# Reading mutations in a minibinder against a HIT family hydrolase

An arginine on a loop stands out at this binding site, offering a positive charge and several hydrogen-bond donors beside a group of hydrophobic side chains. It belongs to the target, a HIT family hydrolase from Sphingomonadaceae. Every structure and outcome here is a computational prediction, and none comes from an assay.

Target sequence: MSLVGTYDPDNVFAKILRGELPCHRIWEDEDTLAFLDLFPQSPGHSLIIPKRGQARNLLDLDEASIAPLFRRAQMLMRVLVAELDPVGVQLLQFNGGDGGQSVFHVHVHLVPRFAGQALGIHAQQRGDPGELDAMAQRLRARIAQGEGGASEA

Starting binder, 69 residues: MKKYKGYLGDEPTEEELEKFLENFKKIVKEYRKEGLEESEEFDLIVAYISSVFYNHPKYEKEFEKILNE

In silico complex, binder last:
């Protein structure tokens, strides 16, 4: 897939945004959707995508979407740290197939790193659906605790 | 008040499960018609949709029938 090209409205993340495909959802607002990567490099490996516009990668991303995307990444990174206690967190965004991009709807990876565990031991292995569902529930619960407003009495 | 704050997402309802199964039927038919069943994109679609049927044996069975013809 080329670095520059036409946005394909039938890509997997576009289908998820339209509700045609499910995901292990962590958070959604007017500007962003966050969900777990199905092929996680580590526990809690998350994706964040903009909902507005049709940007293939950062080259195409509308300037108005940049700040909401990073605000959400910051919020979710804090949640991952609080819930999983990683020794580090990578924030990655790839552009073009030769740059590591596989789905051509712009997305940010948050990849928690843990001491004593080599990443990529199960590279390209699909995560267990039950474990992914449980992880998503943990992260949603942490957000609800930290946000306070999500759990209105 | 509630809405888009905090914890969203629930166990899928029967209606949602049936909707995803129907969506899958359409997608499979389209990809077979175009000869794209071996694409990485199709594999990713299958991975995402199969996760919703986890612990729903009726729908897991129907999903597998659609996938395998």
């Amino acid at each position: 897939m080329s670095l520059v090209g036409t946005y394909d409205p039938d890509n997997v993340f576009a289908k998820i945004l339209r509700g045609e495909l499910p995901c292990h959802r962590i958070w959604e607002d007017e500007d962003t959707l966050a969900f777990l990567d199905l092929f996680p490099q580590s526990p809690g490996h998350s994706l964040i995508i903009p909902k507005r516009g049709q940007a293939r990668n950062l080259l195409d991303l509308d300037e108005a979407s940049i700040a909401p995307l990073f605000r959400r990444a910051q919020m979710l990174m804090r949640v991952l740290v609080a819930e999983l206690d990683p020794v580090g967190v990578q924030l990655l965004q790839f552009n073009g197939g030769d740059g590591g991009q596989s789905v051509f709807h712009v997305h940010v990876h948050l990849v928690p790193r843990f001491a004593g565990q080599a990443l990529g031991i199960h590279a390209q292995q699909r995560g267990d659906p039950g474990e992914l569902d449980a992880m998503a529930q943990r992260l949603r619960a942490r957000i609800a605790q930290g946000e306070g407003g999500a759990s209105e009495a | 008040m509630k809405k888009y704050k905090g914890y969203l997402g629930d166990e899928p309802t029967e209606e949602e499960l049936e909707k995803f199964l129907e969506n899958f039927k359409k997608i499979v038919k389209e990809y077979r018609k175009e000869g794209l069943e071996e694409s990485e994109e199709f594999d990713l679609i299958v991975a995402y949709i199969s996760s919703v049927f986890y612990n729903h044996p009726k729908y897991e069975k129907e999903f597998e029938k659609i996938l395998n013809e």

The arginine is target R126. The binder meets the site with two helices and their flanking loops. Each variant is built from, and compared with, the best design so far, called the template.

## 1. G6Y and E41F

Binder G6 is a loop residue without a lasting contact, while E41, in helix 2, sits near the like charge of target D8. If I introduce G6Y and E41F, does binding go down?

Yes, predicted binding drops sharply, and the binder cannot be placed reliably. Any relief from charge repulsion seems outweighed, perhaps by added bulk or lost glycine flexibility.

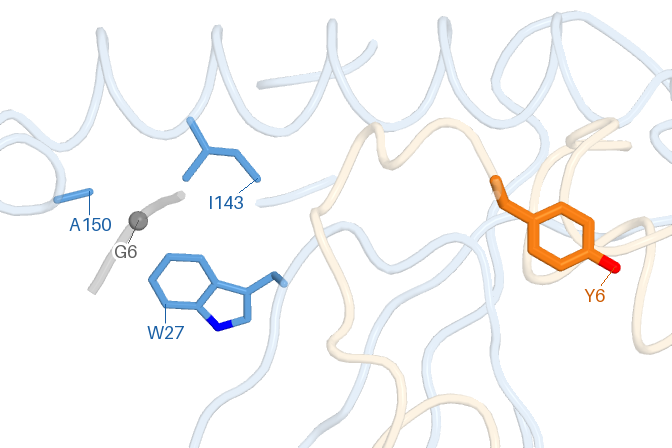
G6Y is overlaid on the earlier pose near target W27, I143 and A150, with the old residue gray, the new one orange and target residues blue. These views use one predicted model apiece and draw its polar contacts as dashes; the discussion ignores those that don't recur across predictions.

## 2. L8F and S50P

Binder L8 hydrogen-bonds to target R140 through its loop backbone, and S50, in helix 2, bonds to target R126. How would you characterise the effect of L8F with S50P?

It is unfavourable: predicted binding suffers, and no dependable arrangement emerges. Proline removes a hydroxyl and may distort the helix, though L8F could also contribute.

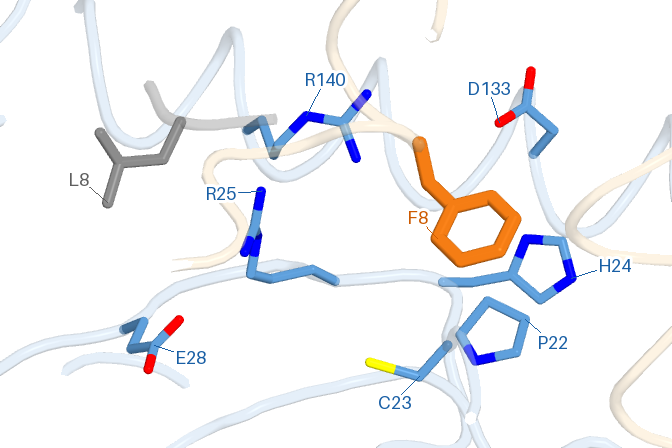
L8F is overlaid on the earlier pose near target P22, C23 and R140.

## 3. K5L and A47P

Binder K5, in the loop, has no regular partner; A47, in helix 2, rests against target R126 and makes a backbone hydrogen bond to it. Do K5L and A47P strengthen or weaken the complex?

They weaken the modelled complex and leave its geometry uncertain. A helical proline is the likelier culprit, but its effect is not isolated.

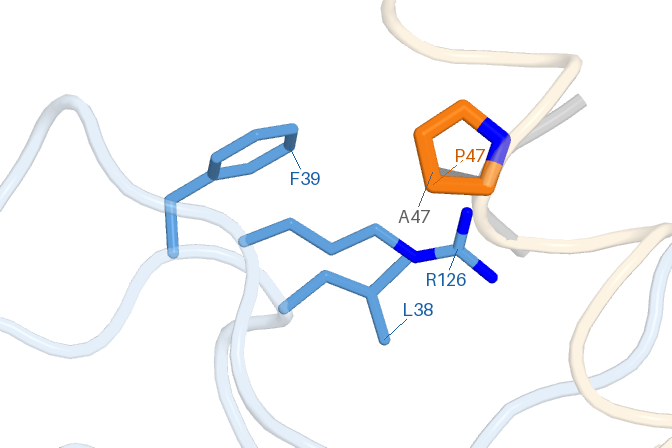
A47P is shown with target L38, F39 and R126.

## 4. K2Y and L44P

Binder K2 lies in the loop without a stable contact, and L44, in helix 2, leans on target V12 and F39. Would K2Y with L44P make the binder better?

Probably not; the prediction looks worse, with no trustworthy placement. Proline plausibly costs both hydrophobic contact and helix regularity.

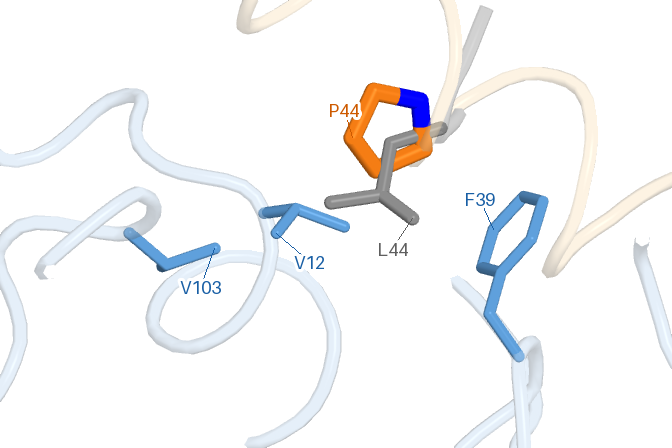
L44P is shown with target V12, F39 and V103.

## 5. I27E

Binder I27, in helix 1, only grazes target K15 and L21. Can you tell me whether binding gets worse or better with I27E?

Worse, the prediction suggests, and the new contacts are unresolved. Although glutamate might pair with the lysine, isoleucine may be needed to support the binder's own fold.

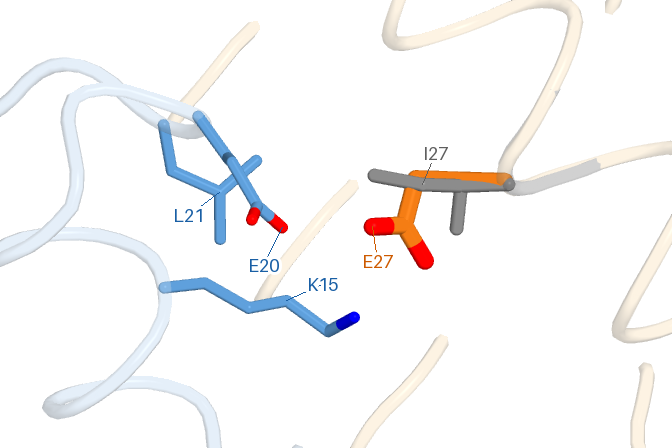
I27E is overlaid on the earlier pose near target K15, E20 and L21.

## 6. F20L and Y48R

Binder F20, in helix 1, covers target E20, L21 and P22. Binder Y48, in helix 2, nestles among target V12, F13, I16, C23, F35 and L38. Is the F20L and Y48R variant worth synthesizing for tighter binding?

No, it is predicted to bind far worse and finds no convincing fit. Putting a charge into a hydrophobic pocket is probably costly, and the smaller residue at binder position 20 may add to the loss.

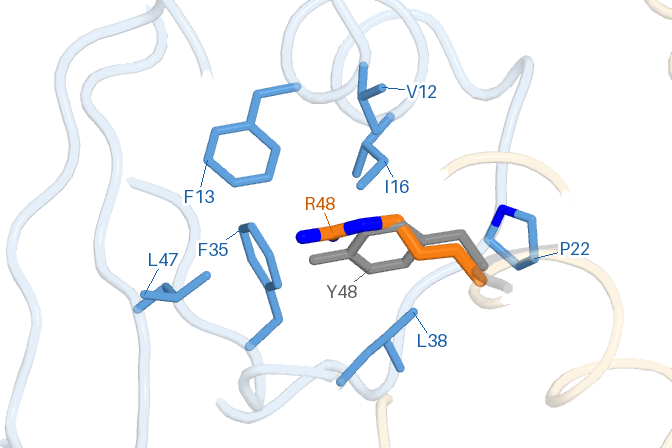
Y48R is overlaid on the earlier pose among target V12, F13, I16, F35 and L38.

## 7. L8Y and G9D

In the binder's loop, the L8 backbone bonds to target R140, which G9 just brushes. If I introduce L8Y and G9D, does binding go down?

No, predicted binding goes up, and both mutations enter the template. Binder Y8 lies against target P22 and C23, while D9 only skims target R140. The new packing may explain the gain, although neither mutation is tested alone.

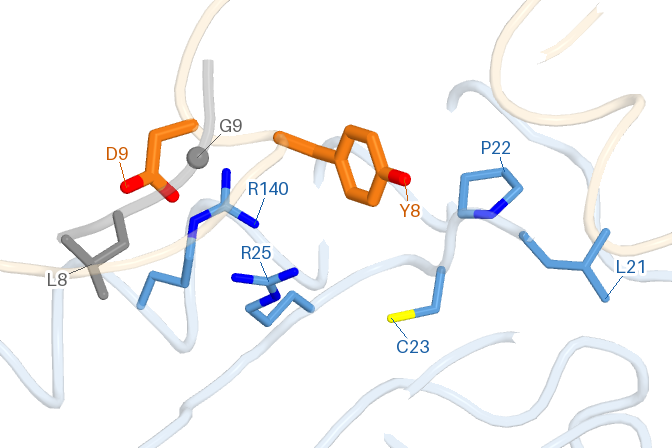
L8Y and G9D are shown near target P22, C23 and R140, with the old binder overlaid on the new pose.

## 8. Y8E and A47E

Binder Y8 contacts target P22 and C23; binder A47 touches target F39 and R126, with a backbone bond to the latter. What effect do Y8E and A47E have on binding?

A neutral one: predicted binding is essentially unaltered, so the template stays. Binder E47 adds a salt bridge to target R126, and binder Y7 gains target W27 and R140, but binder E8 merely grazes target R140 and A144. The gains may offset the lost tyrosine packing.

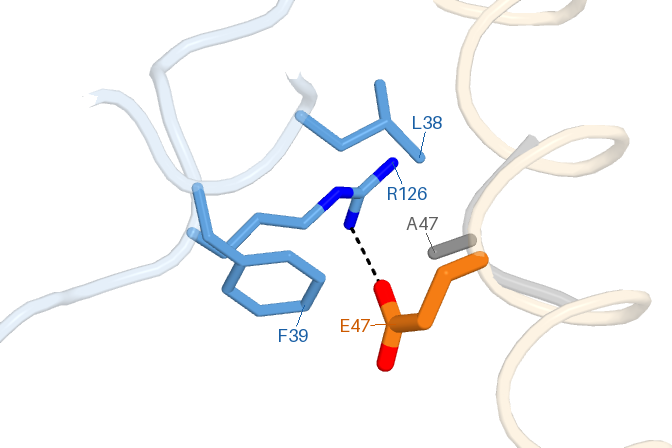
A47E is shown with target L38, F39 and R126.

## 9. E41L and L44I

Binder E41 lies near target D8, and binder L44 meets target V12 and F39. Do E41L and L44I strengthen or weaken the complex?

They greatly weaken it in the prediction, leaving no reliable placement. Both variants with a hydrophobic residue at binder position 41 fare badly, hinting that polarity matters there, but isoleucine's branching could also disturb helix 2.

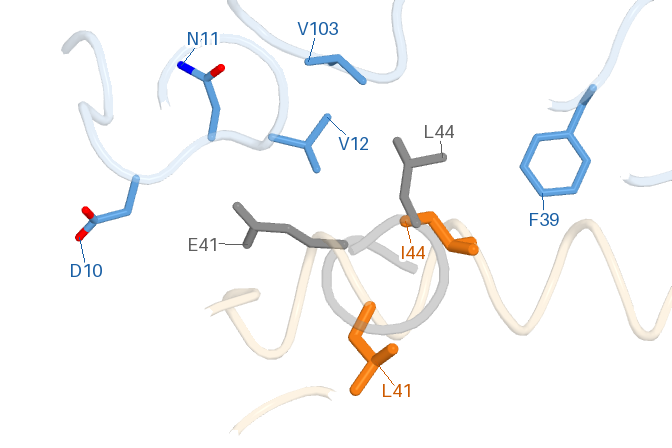
L44I and E41L are shown with target D10, V12 and F39.

## 10. Y48L

Binder Y48 fills the pocket lined by target V12, F13, I16, C23, F35 and L38. Would Y48L make the binder better?

Probably not; predicted binding looks worse. Leucine touches target I16, L21, P22 and L38 but misses V12, F13, C23 and F35. Binder Y8 also loses target P22. Hydrophobicity alone seems insufficient without the ring's reach.

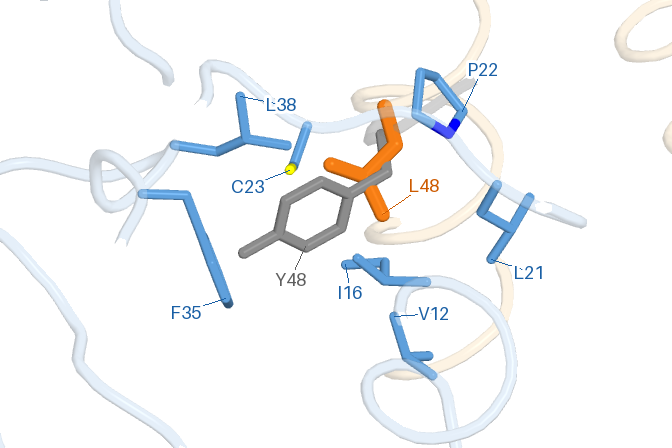
Y48L is shown with target V12, I16, L21, F35 and L38.

## 11. I49M

Binder I49, in helix 2, rests on target L21 and P22. Does binding get worse or better with I49M?

Better, according to the prediction, and M49 joins the template. It touches the same residues, so the contacts do not explain the gain. Flexible methionine may simply suit the surface or the helix better.

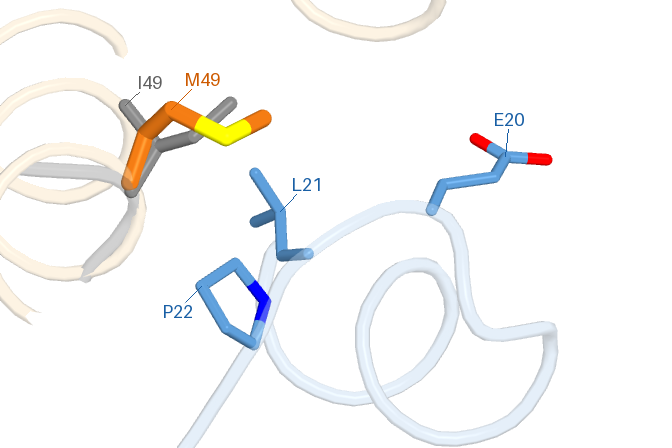
I49M is shown with target E20, L21 and P22.

## 12. Y4R and Y8L

In this template's loop, Y4 brushes target W27 and Y8 now leans on target R25. Is the Y4R and Y8L variant worth synthesizing for tighter binding?

Probably not; predicted binding looks unchanged, and neither mutation is kept. The binder shifts, setting L8 against target P22, C23 and H24 with a backbone-to-backbone bond to C23. Binder Y7 gains target E28 and L33, but packing is lost from binder N23 to target E20 and from binder M49 to target P22, perhaps an even trade.

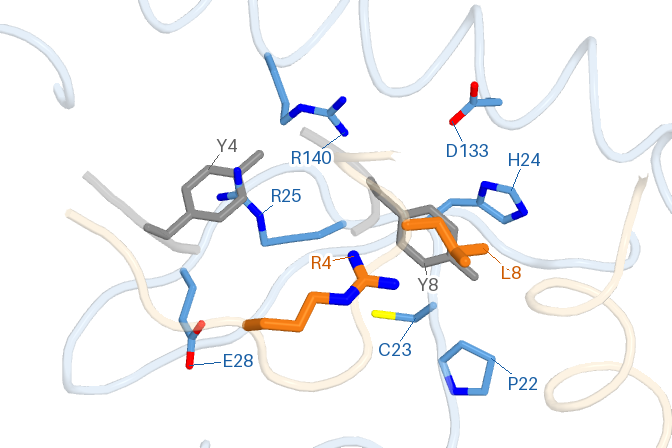
Y8L and Y4R are shown with target P22, C23, H24 and R25.

## 13. Y31D

Binder Y31, in helix 1, lightly touches target D10 and K15. If I introduce Y31D, does binding go down?

Yes, predicted binding drops. The aspartate holds no lasting contact, although binder E41 gains a hydrogen bond to the target's V12 backbone. These contacts explain little; the tyrosine may help brace the binder's helices.

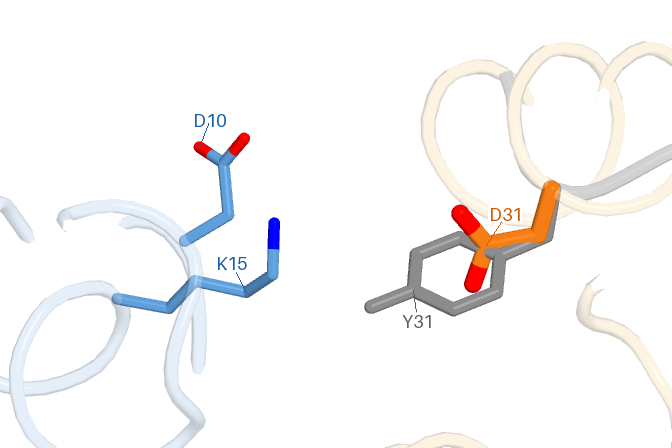
Y31D is shown with target D10 and K15.

## 14. Y48E

Binder Y48 occupies the hydrophobic pocket around target F13, I16 and F35. How would you characterise the effect of Y48E?

It is strongly unfavourable: predicted binding suffers badly, and no credible complex emerges. Glutamate probably both underfills the pocket and brings an unpaired charge into it, consistent with leucine's milder loss.

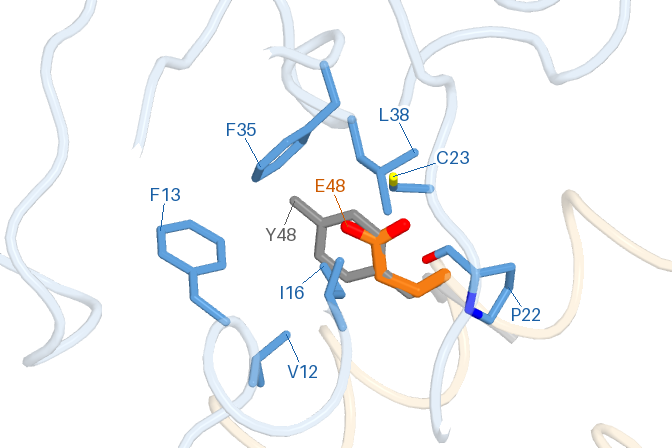
Y48E is shown with target V12, F13, I16, F35 and L38.

## 15. F20L and S51L

Binder F20 covers target E20, L21 and P22, while S51, in helix 2, touches target H24. Do F20L and S51L strengthen or weaken the complex?

They weaken the modelled complex greatly. Binder L51 reaches target H24, L38 and P129, but binder L20 only skims target E20, and binder N23 and M49 lose packing against target E20 and P22, respectively. The missing ring, crowding at binder position 51, or both may be responsible.

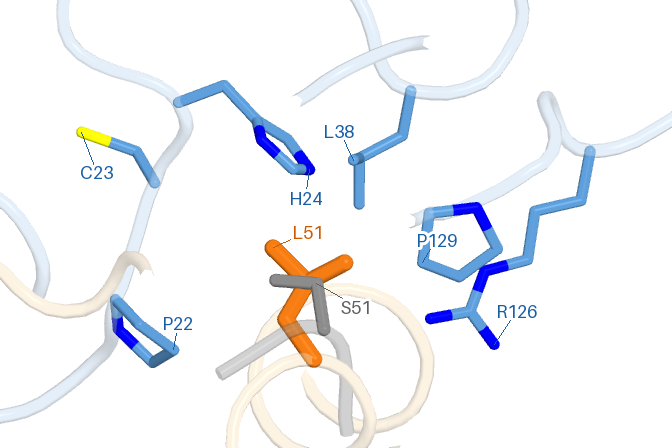
S51L is shown with target H24, L38, R126 and P129.

## 16. F20M and I27W

On helix 1, binder F20 spans target E20 to P22, and binder I27 grazes target K15 and L21. Would F20M with I27W make the binder better?

Probably not; the prediction looks far worse. Binder M20 keeps only target P22. Binder W27 presses against target K15, E20 and L21, yet binder N23 loses its hold on E20. Extra bulk further along the helix apparently cannot replace the original fit.

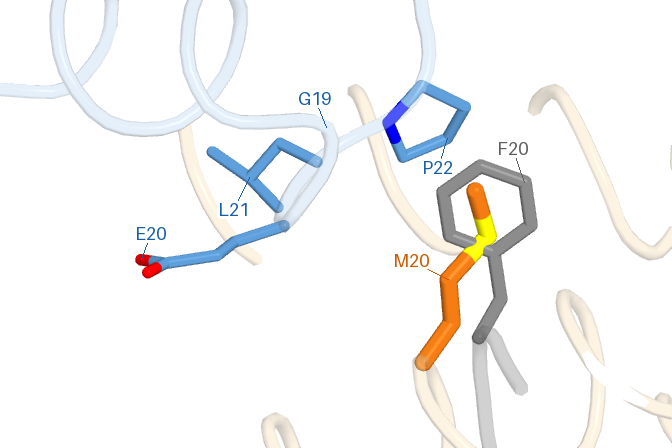
F20M is shown with target G19, E20, L21 and P22.

## 17. N23Q and Y54T

Binder N23, in helix 1, touches target E20 and hydrogen-bonds to its backbone; binder Y54, in a loop, covers target P129 and G130. Can you tell me whether binding gets worse or better with N23Q and Y54T?

Worse is the computed answer. Glutamine keeps the contact but loses the bond, and threonine retains only target P129. These losses seem to outweigh new hydrogen bonds from binder S51 to target H24 and R126.

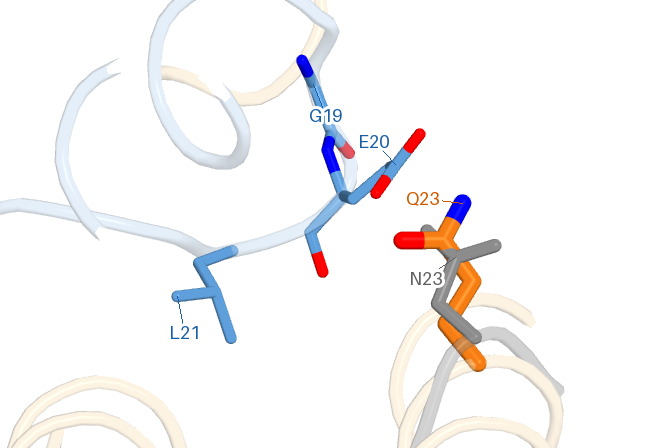
N23Q is shown with target G19, E20 and L21.

## 18. Y8L and S51D

Binder Y8 rests on target R25, and binder S51 on target H24. Is the Y8L and S51D variant worth synthesizing for tighter binding?

Probably not; predicted binding looks unchanged, and the template stays. Binder L8 meets target P22, C23 and H24. Binder D51 hydrogen-bonds to target H24 and forms a salt bridge with R126, while binder D9 pairs with target R25. The cost of stripping water from these charges may cancel their benefit.

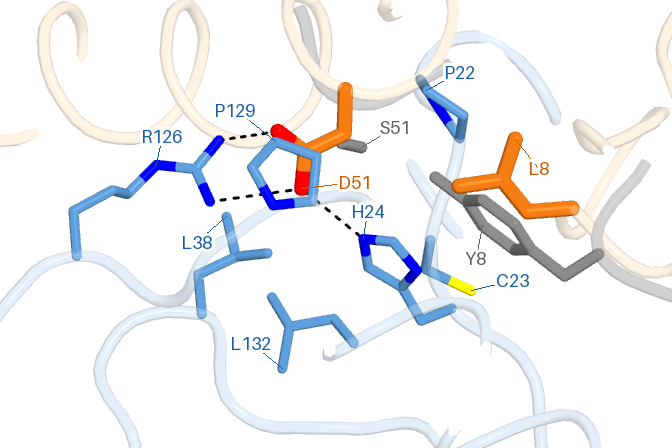
Y8L and S51D are shown with target P22, C23, H24 and R126.

## 19. K2R and Y8L

In the binder's loop, K2 has no regular partner and Y8 lies against target R25. If I introduce K2R and Y8L, does binding go down?

No, predicted binding rises sharply, and both mutations are kept. The binder shifts, with L8 against target P22, C23 and H24. The backbones of binder G6 and L8 both hydrogen-bond to that of target C23, and binder Y7 bonds to target E28. Binder F20 gives up target P22, and binder N23 releases target E20.

The backbone pairing plausibly anchors the loop. However, the other Y8L variants are neutral and binder R2 makes no lasting contact, so the gain belongs to the pair, and the contacts leave the arginine's role unexplained.

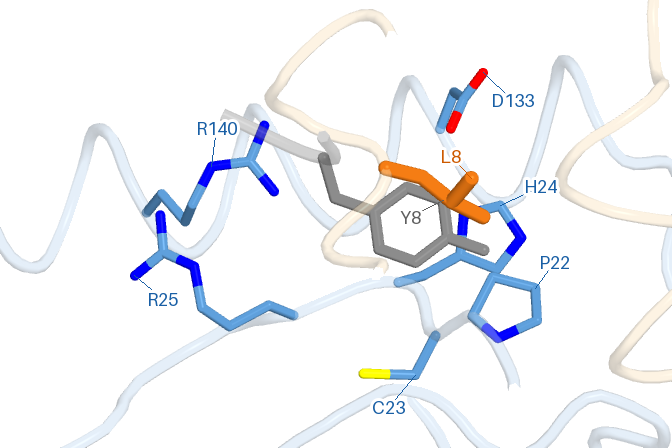
Y8L is shown with target P22, C23, H24 and R25.

## What this target wants from a binder

The best design overall is variant 19, predicted to bind far better than the start. It carries K2R, G9D and I49M, with position 8 back to its original leucine.

Final sequence: MRKYKGYLDDEPTEEELEKFLENFKKIVKEYRKEGLEESEEFDLIVAYMSSVFYNHPKYEKEFEKILNE

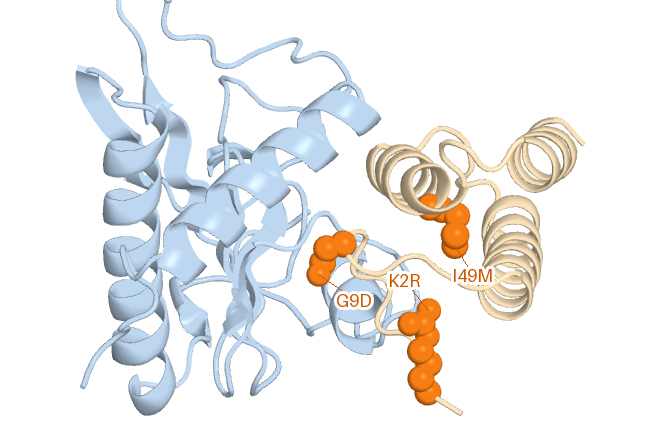
The final complex shows the target in pale blue and the binder in pale orange, with side chains that differ from the start as orange spheres.

The predictions favor a large aromatic residue at binder position 48, where tyrosine fills the target's hydrophobic pocket. Around it, they favor hydrophobic side chains: binder L44 against target V12 and F39, and binder F20, I45 and M49 against target L21. In the final model, small binder residues A47, S50 and S51 hydrogen-bond to target R126, and the ring of binder Y54 covers target P129 and G130.

The favored loop pairs binder G6 and L8 with the backbone of target C23. Binder K5 and Y7 engage target E28, and binder D9 forms a salt bridge with target R25.

The predictions argue against a smaller or charged residue at binder position 48 and acids at 27 or 31. With less certainty, because the mutations come in pairs, they also disfavor prolines in helix 2, loss of the ring at 20 and hydrophobic residues at 41. Variants that add a salt bridge to target R126 bring no net predicted gain.